# A minibinder against a Microbacteriaceae N-acetyltransferase domain

The starting design was a helical minibinder of 75 residues that laid its first two helices against an N-acetyltransferase domain-containing protein from Microbacteriaceae. All structures and binding outcomes here came from computation, not from experiments.

Target sequence: MTDQTGDSGQTGDSGPEPTGNTVDVRDNPGEQRFEAWFGGELAGIAFYQLQAGQLTFTHTEVQPGFEGHGIGGALANGALTAARASGAPVVPLCPFIADYIRKHPAFLDLVPGPVQKRLEL

Starting binder: QTARERLALQFVRALLGYAKSPRLFRQTSELFAELFGGEEEARRIRARFGDPELRARFRRAARSGDFEEFERALQ

On binder helix 1, Leu7, Gln10 and Arg13 met the target's strands around Phe47, Gln49, Thr58 and His59, while Tyr18 rested on target Pro95. On helix 2, Thr28, Leu31 and Phe32 gathered around target Leu93. Binder Glu30 and Glu34 formed salt bridges with target Arg118, as did binder Arg23 with target Glu120.

Each candidate was made from the current lead, the best binder so far, and compared with it.

## Helix 2 and the loop before it

With L31M, computed binding went up, making this candidate the current lead. Methionine kept leucine's contacts with target Leu93, Arg118 and Leu119 and also reached Val115, while binder Phe36 gained target Thr58. The longer, flexible side chain probably fitted this largely nonpolar patch better.

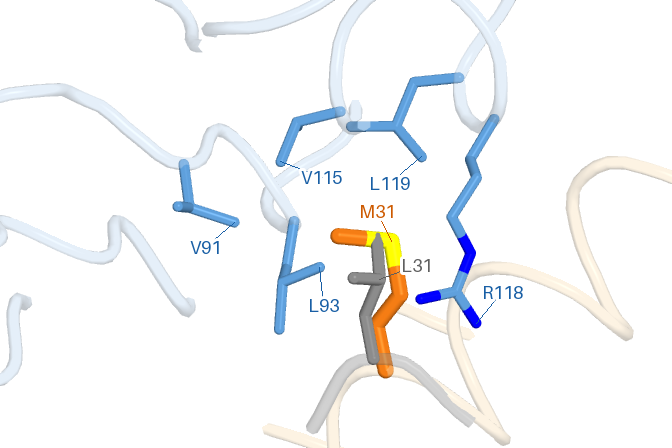
L31M beside target Leu93, Val115, Arg118 and Leu119, with the old side chain gray, the new one orange and target residues blue. The close-ups each come from a single predicted structure, whose polar contacts are dashed; a bond that most other predictions lack is treated as absent in the text.

S21R and T28V together raised computed binding, and both were kept. Binder Ser21 had lacked a steady partner, whereas arginine formed a salt bridge with target Asp99, despite the nearby positive charge of target Arg102. Valine, like threonine, lay against target Leu93, but offered a methyl group in place of a hydroxyl. Either change could have helped.

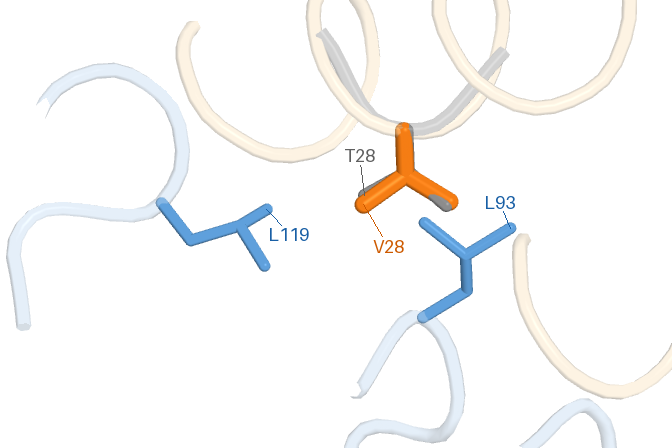
T28V with target Leu93 and Leu119.

Q27A sent computed binding sharply down, so the lead stood. Binder Gln27 had lain along target Arg118 and hydrogen-bonded to it, while alanine scarcely reached it. That support apparently mattered in this version of the binder.

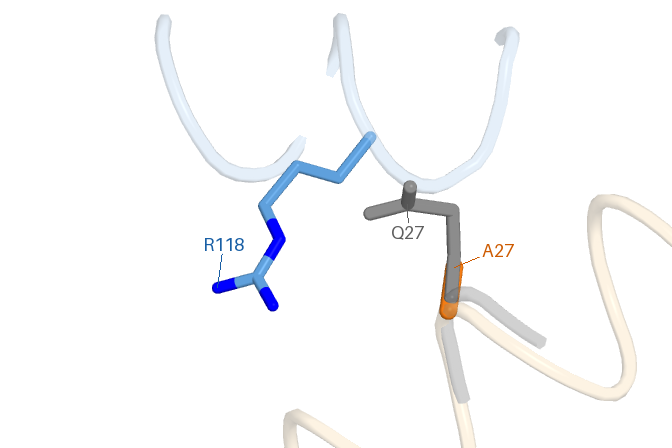
Q27A next to target Arg118.

Pairing R21F with M31W also brought a steep fall. Phenylalanine gave up the salt bridge to target Asp99 and found no steady replacement. Tryptophan kept methionine's partners and added target Val91, but binder Gln10 and Leu24 lost some packing, suggesting that the bulky ring disturbed the wider fit.

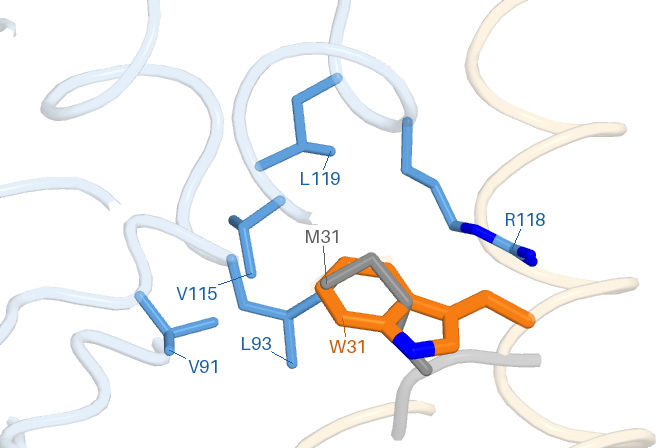
M31W among target Val91, Leu93, Val115, Arg118 and Leu119.

## Across the two contact helices

The next candidate combined A8L, R13A and Q27A, and computed binding went up. All three entered the lead. Binder position 8 had no steady target contact before or after, Ala13 still touched target His59, and Ala27 again gave up the hydrogen bond to target Arg118. These contacts did not explain the gain, but a substitution that was costly alone had proved acceptable in company.

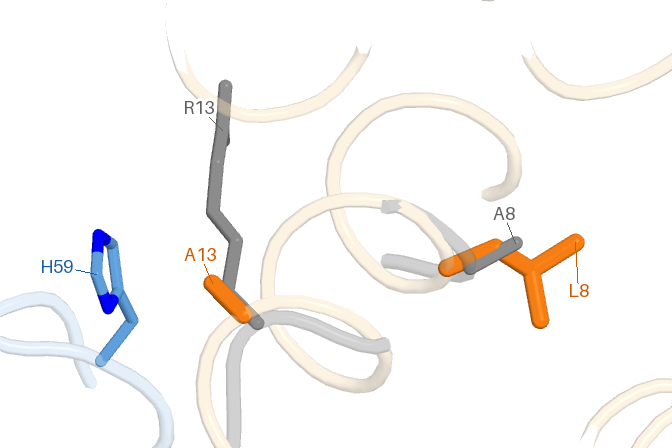
R13A and A8L, with target His59.

V12A lowered computed binding and was dropped. Neither side chain steadily touched the target, and binder Phe32 even gained packing against target Leu93. Valine may have supported the binder's own fold.

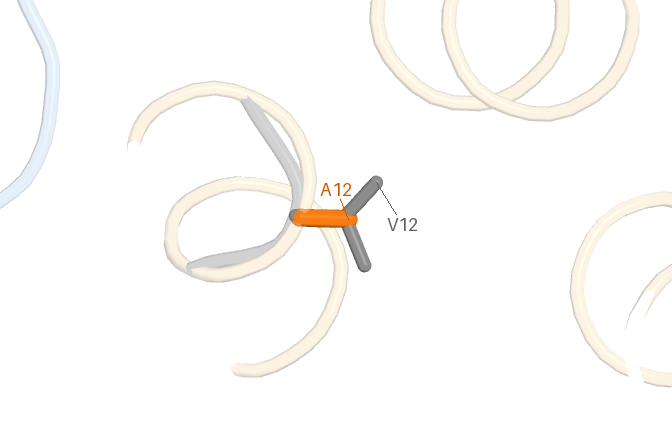
V12A, with no target residue close enough to draw.

Computed binding went down with Y18V plus L35H. In the lead, binder Tyr18 hydrogen-bonded to the backbone of target Leu93 and covered Cys94 and Pro95; valine retained only Pro95. Binder His35 kept a backbone hydrogen bond to target Gln51 and added a bond to Gln54, while binder Val28 lost target Leu93. The extra hydrogen bond apparently could not offset the losses.

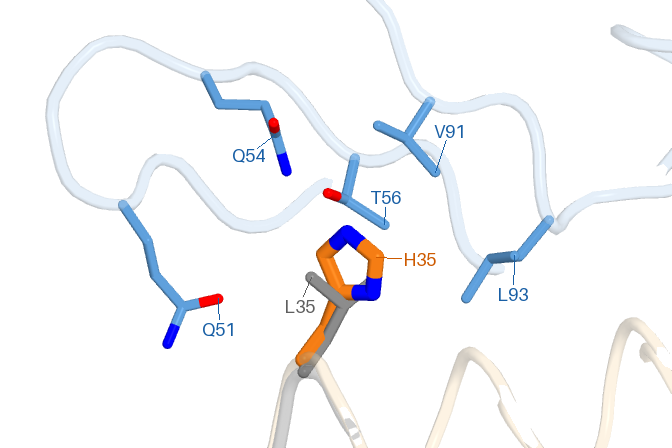
L35H near target Gln51, Gln54 and Thr56.

L7T with Y18F reduced computed binding as well. Threonine traded packing against target Gln49 for a hydrogen bond to it. Phenylalanine lay against target Leu93, Cys94 and Pro95 but, lacking tyrosine's hydroxyl, made no bond to the backbone. Either substitution could have been responsible.

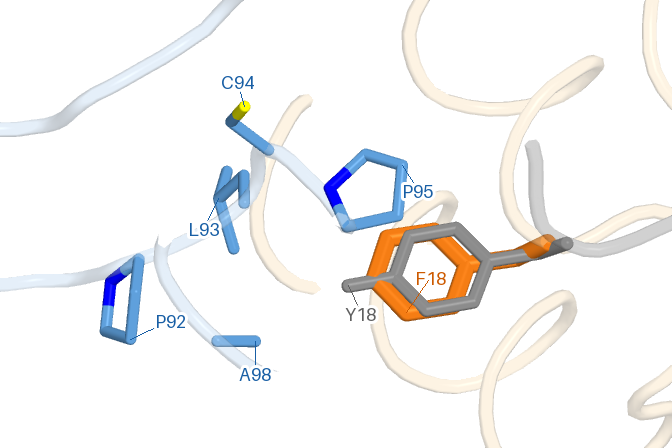
Y18F beside target Leu93, Cys94 and Pro95.

For A14L, R23Q and E34R together, computed binding dropped steeply, and the binder could not be placed reliably. In the lead, binder Ala14 had just grazed target Thr58, Leu93 and Pro95, so leucine may have crowded that spot. The other substitutions removed salt-bridge partners of target Glu120 and Arg118, with E34R putting a positive charge where a negative one had faced arginine.

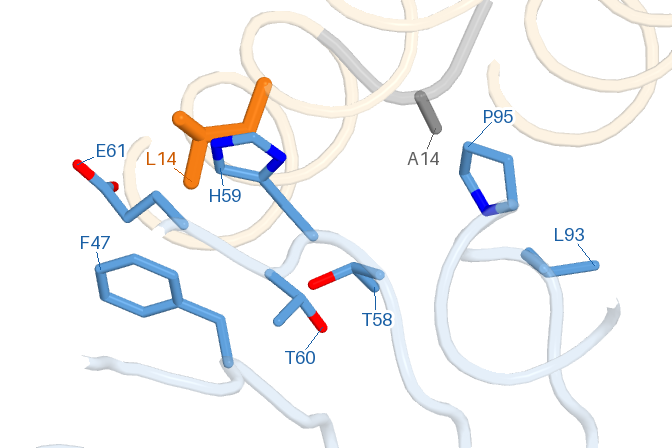
A14L laid onto the earlier design's pose, near target Thr58, Leu93 and Pro95.

Y18I combined with L24Y took computed binding down. Isoleucine, like valine before it, held only target Pro95 and lost the backbone hydrogen bond. Binder Leu24 had touched target Leu119 and Glu120, whereas the larger tyrosine kept only Leu119.

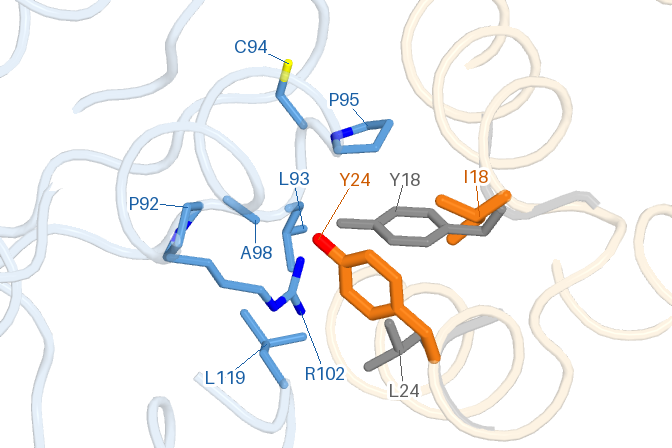
L24Y and Y18I with target Leu93, Cys94, Pro95 and Leu119.

A candidate carrying V28E, F32M and E34R fell far below the lead in computed binding. No trustworthy pose emerged, leaving only the old contacts as clues. Glutamate introduced charge where valine had met nonpolar target Leu93, methionine replaced a ring that had brushed the same leucine, and Arg34 could have repelled target Arg118.

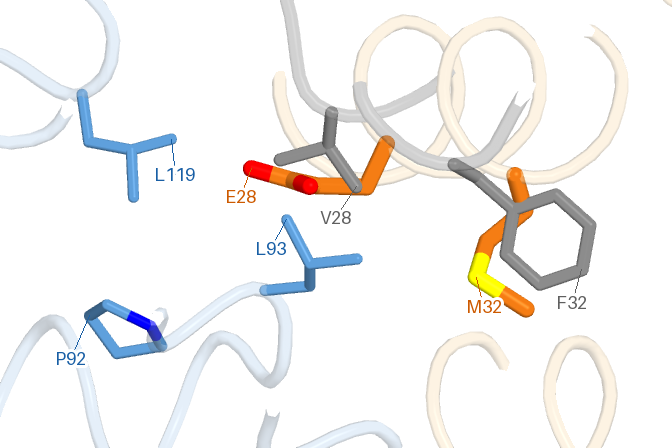
V28E and F32M laid onto the earlier design's pose, with target Pro92, Leu93 and Leu119.

With A13N, M31W and F36N, computed binding again went sharply down. Binder Asn13 still met target His59, and Trp31 once more added target Val91. Binder Phe36 had covered target Gln49, Gln51 and Thr56, but the small, polar asparagine held none of them. Losing that ring, adding bulk at position 31, or both, could explain the fall.

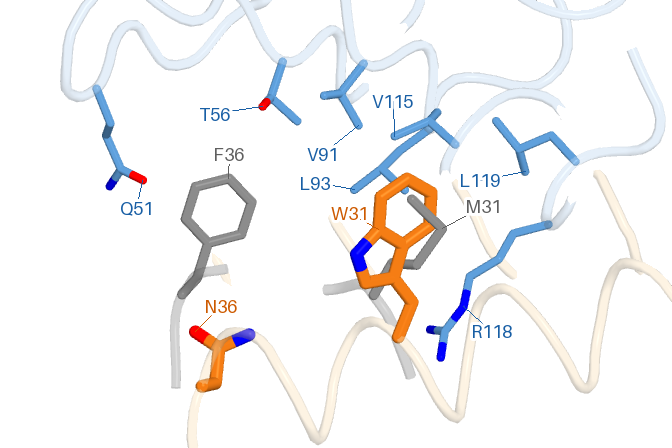
M31W and F36N with target Gln51, Thr56, Val91, Leu93 and Val115.

A14V and R23M lowered computed binding, leaving the lead unchanged. Valine sat more firmly than alanine on target Thr58 and Leu93, while binder Gln10 shifted from target Phe47 and His59 toward Gln49 and Thr58. Uncharged methionine could not keep the salt bridge to target Glu120, a loss that may have outweighed the added packing.

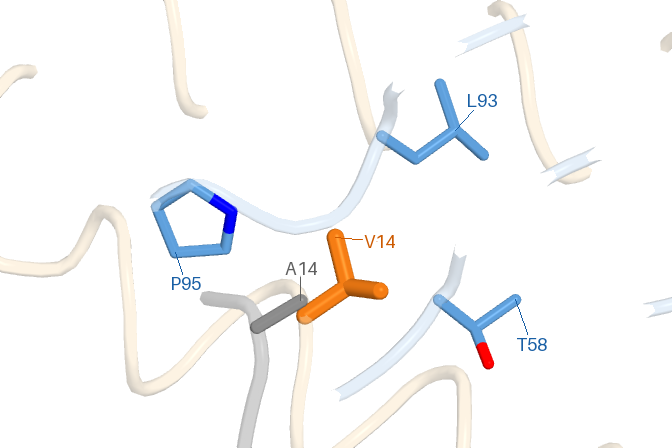
A14V against target Thr58, Leu93 and Pro95.

## Positions away from the interface

G38F with R63E moved computed binding up, and both joined the current lead. Neither position had a steady target contact before or after. Elsewhere, binder Leu7 gained target Thr58, and binder Phe32 settled against target Thr58 and Leu93. An indirect effect on helix arrangement was plausible, though neither substitution was tested alone.

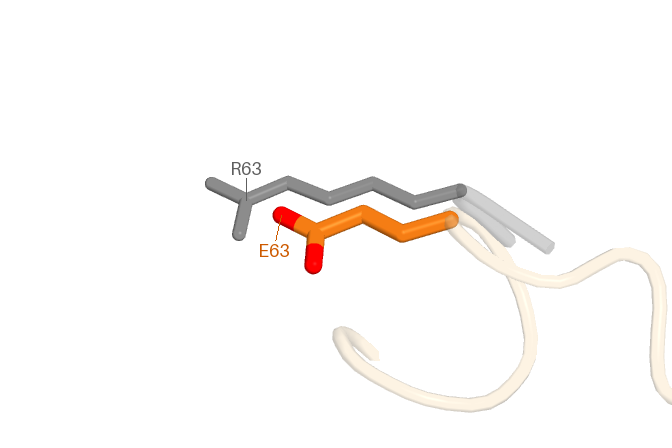
R63E, with no target residue within drawing range.

Computed binding declined when V12A, D66S and E68R were combined. None of these positions steadily engaged the target in either form, so the contacts offered no explanation.

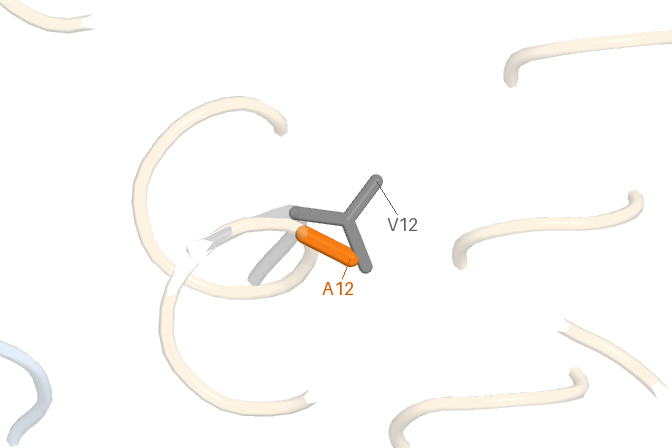
V12A, without any target residue near enough to show.

D66S and E68R on their own left computed binding about the same and were not kept. Both positions still lacked steady target contacts. This pointed to V12A as the cause of the preceding decline, in agreement with its effect alone.

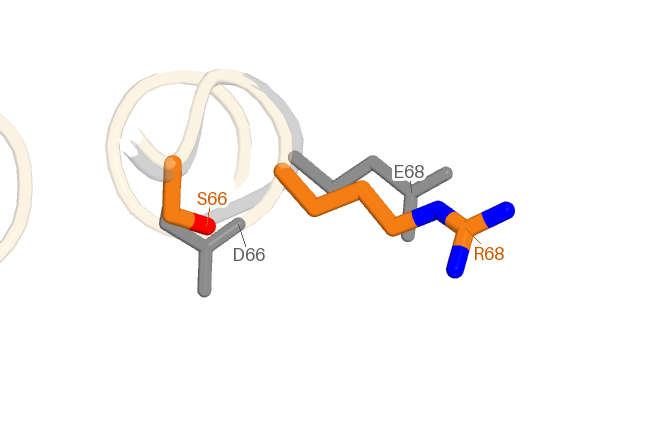
D66S and E68R, with no target residue close enough to appear.

## Helix 1 against the target loop

A14L together with Y18L drove computed binding far down. Binder Leu14 pressed against target Leu93, Cys94 and Pro95, which alanine had only brushed, but binder Leu18 lost the backbone hydrogen bond and kept only Pro95. Binder Leu7 and Leu24 also lost target Thr58 and Glu120, respectively. Extra bulk at position 14 apparently could not stand in for the tyrosine.

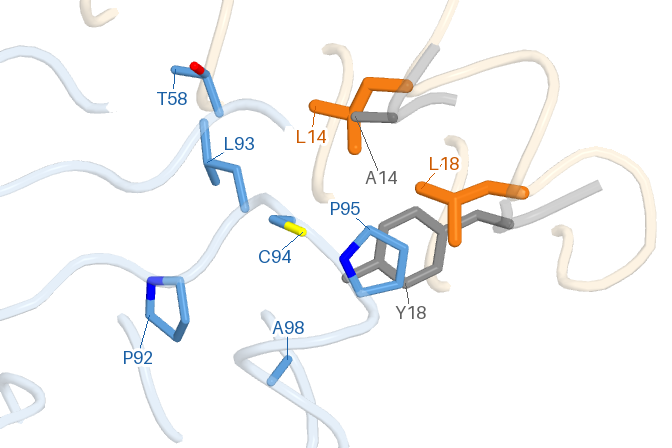
A14L and Y18L with target Thr58, Leu93, Cys94 and Pro95.

## The interface as a whole

The best design carried A8L, R13A, S21R, Q27A, T28V, L31M, G38F and R63E. Its computed binding was far above that of the start, and its interface was predicted with confidence.

Final binder: QTARERLLLQFVAALLGYAKRPRLFRAVSEMFAELFGFEEEARRIRARFGDPELRARFRRAAESGDFEEFERALQ

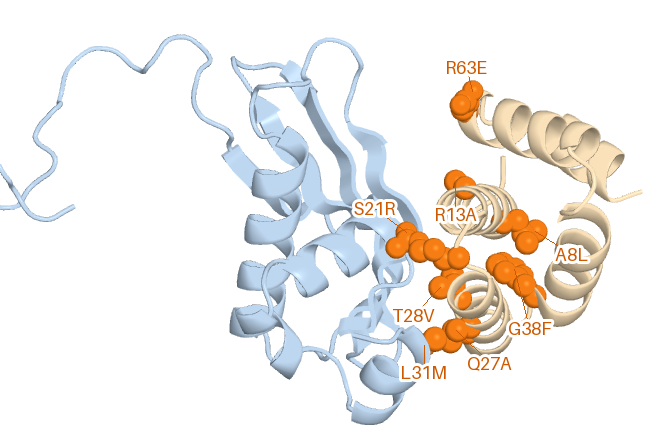
The final complex, with the target pale blue, the binder pale orange and side chains that differ from the start as orange spheres.

The predictions favored nonpolar cover for target Leu93, supplied by binder Val28, Met31 and Phe32, with flexible Met31 also reaching target Val115. They favored tyrosine at binder position 18, offering a ring to target Cys94 and Pro95 and a hydroxyl to the Leu93 backbone. Every candidate that replaced it fared worse, though each carried another substitution. Over the target's strands, the preferred design kept nonpolar Leu7 and Phe36 and hydrogen-bonding Gln10. Complementary charges surrounded these contacts: binder Arg21 and Arg23 for target Asp99 and Glu120, and binder Glu30 and Glu34 for target Arg118.

The predictions argued against trimming binder Val12 to alanine. With less certainty, because the substitutions came in groups, they also disfavored tryptophan at binder position 31, larger residues at 14, negative charge at 28, positive charge at 34 and a small polar residue at 36.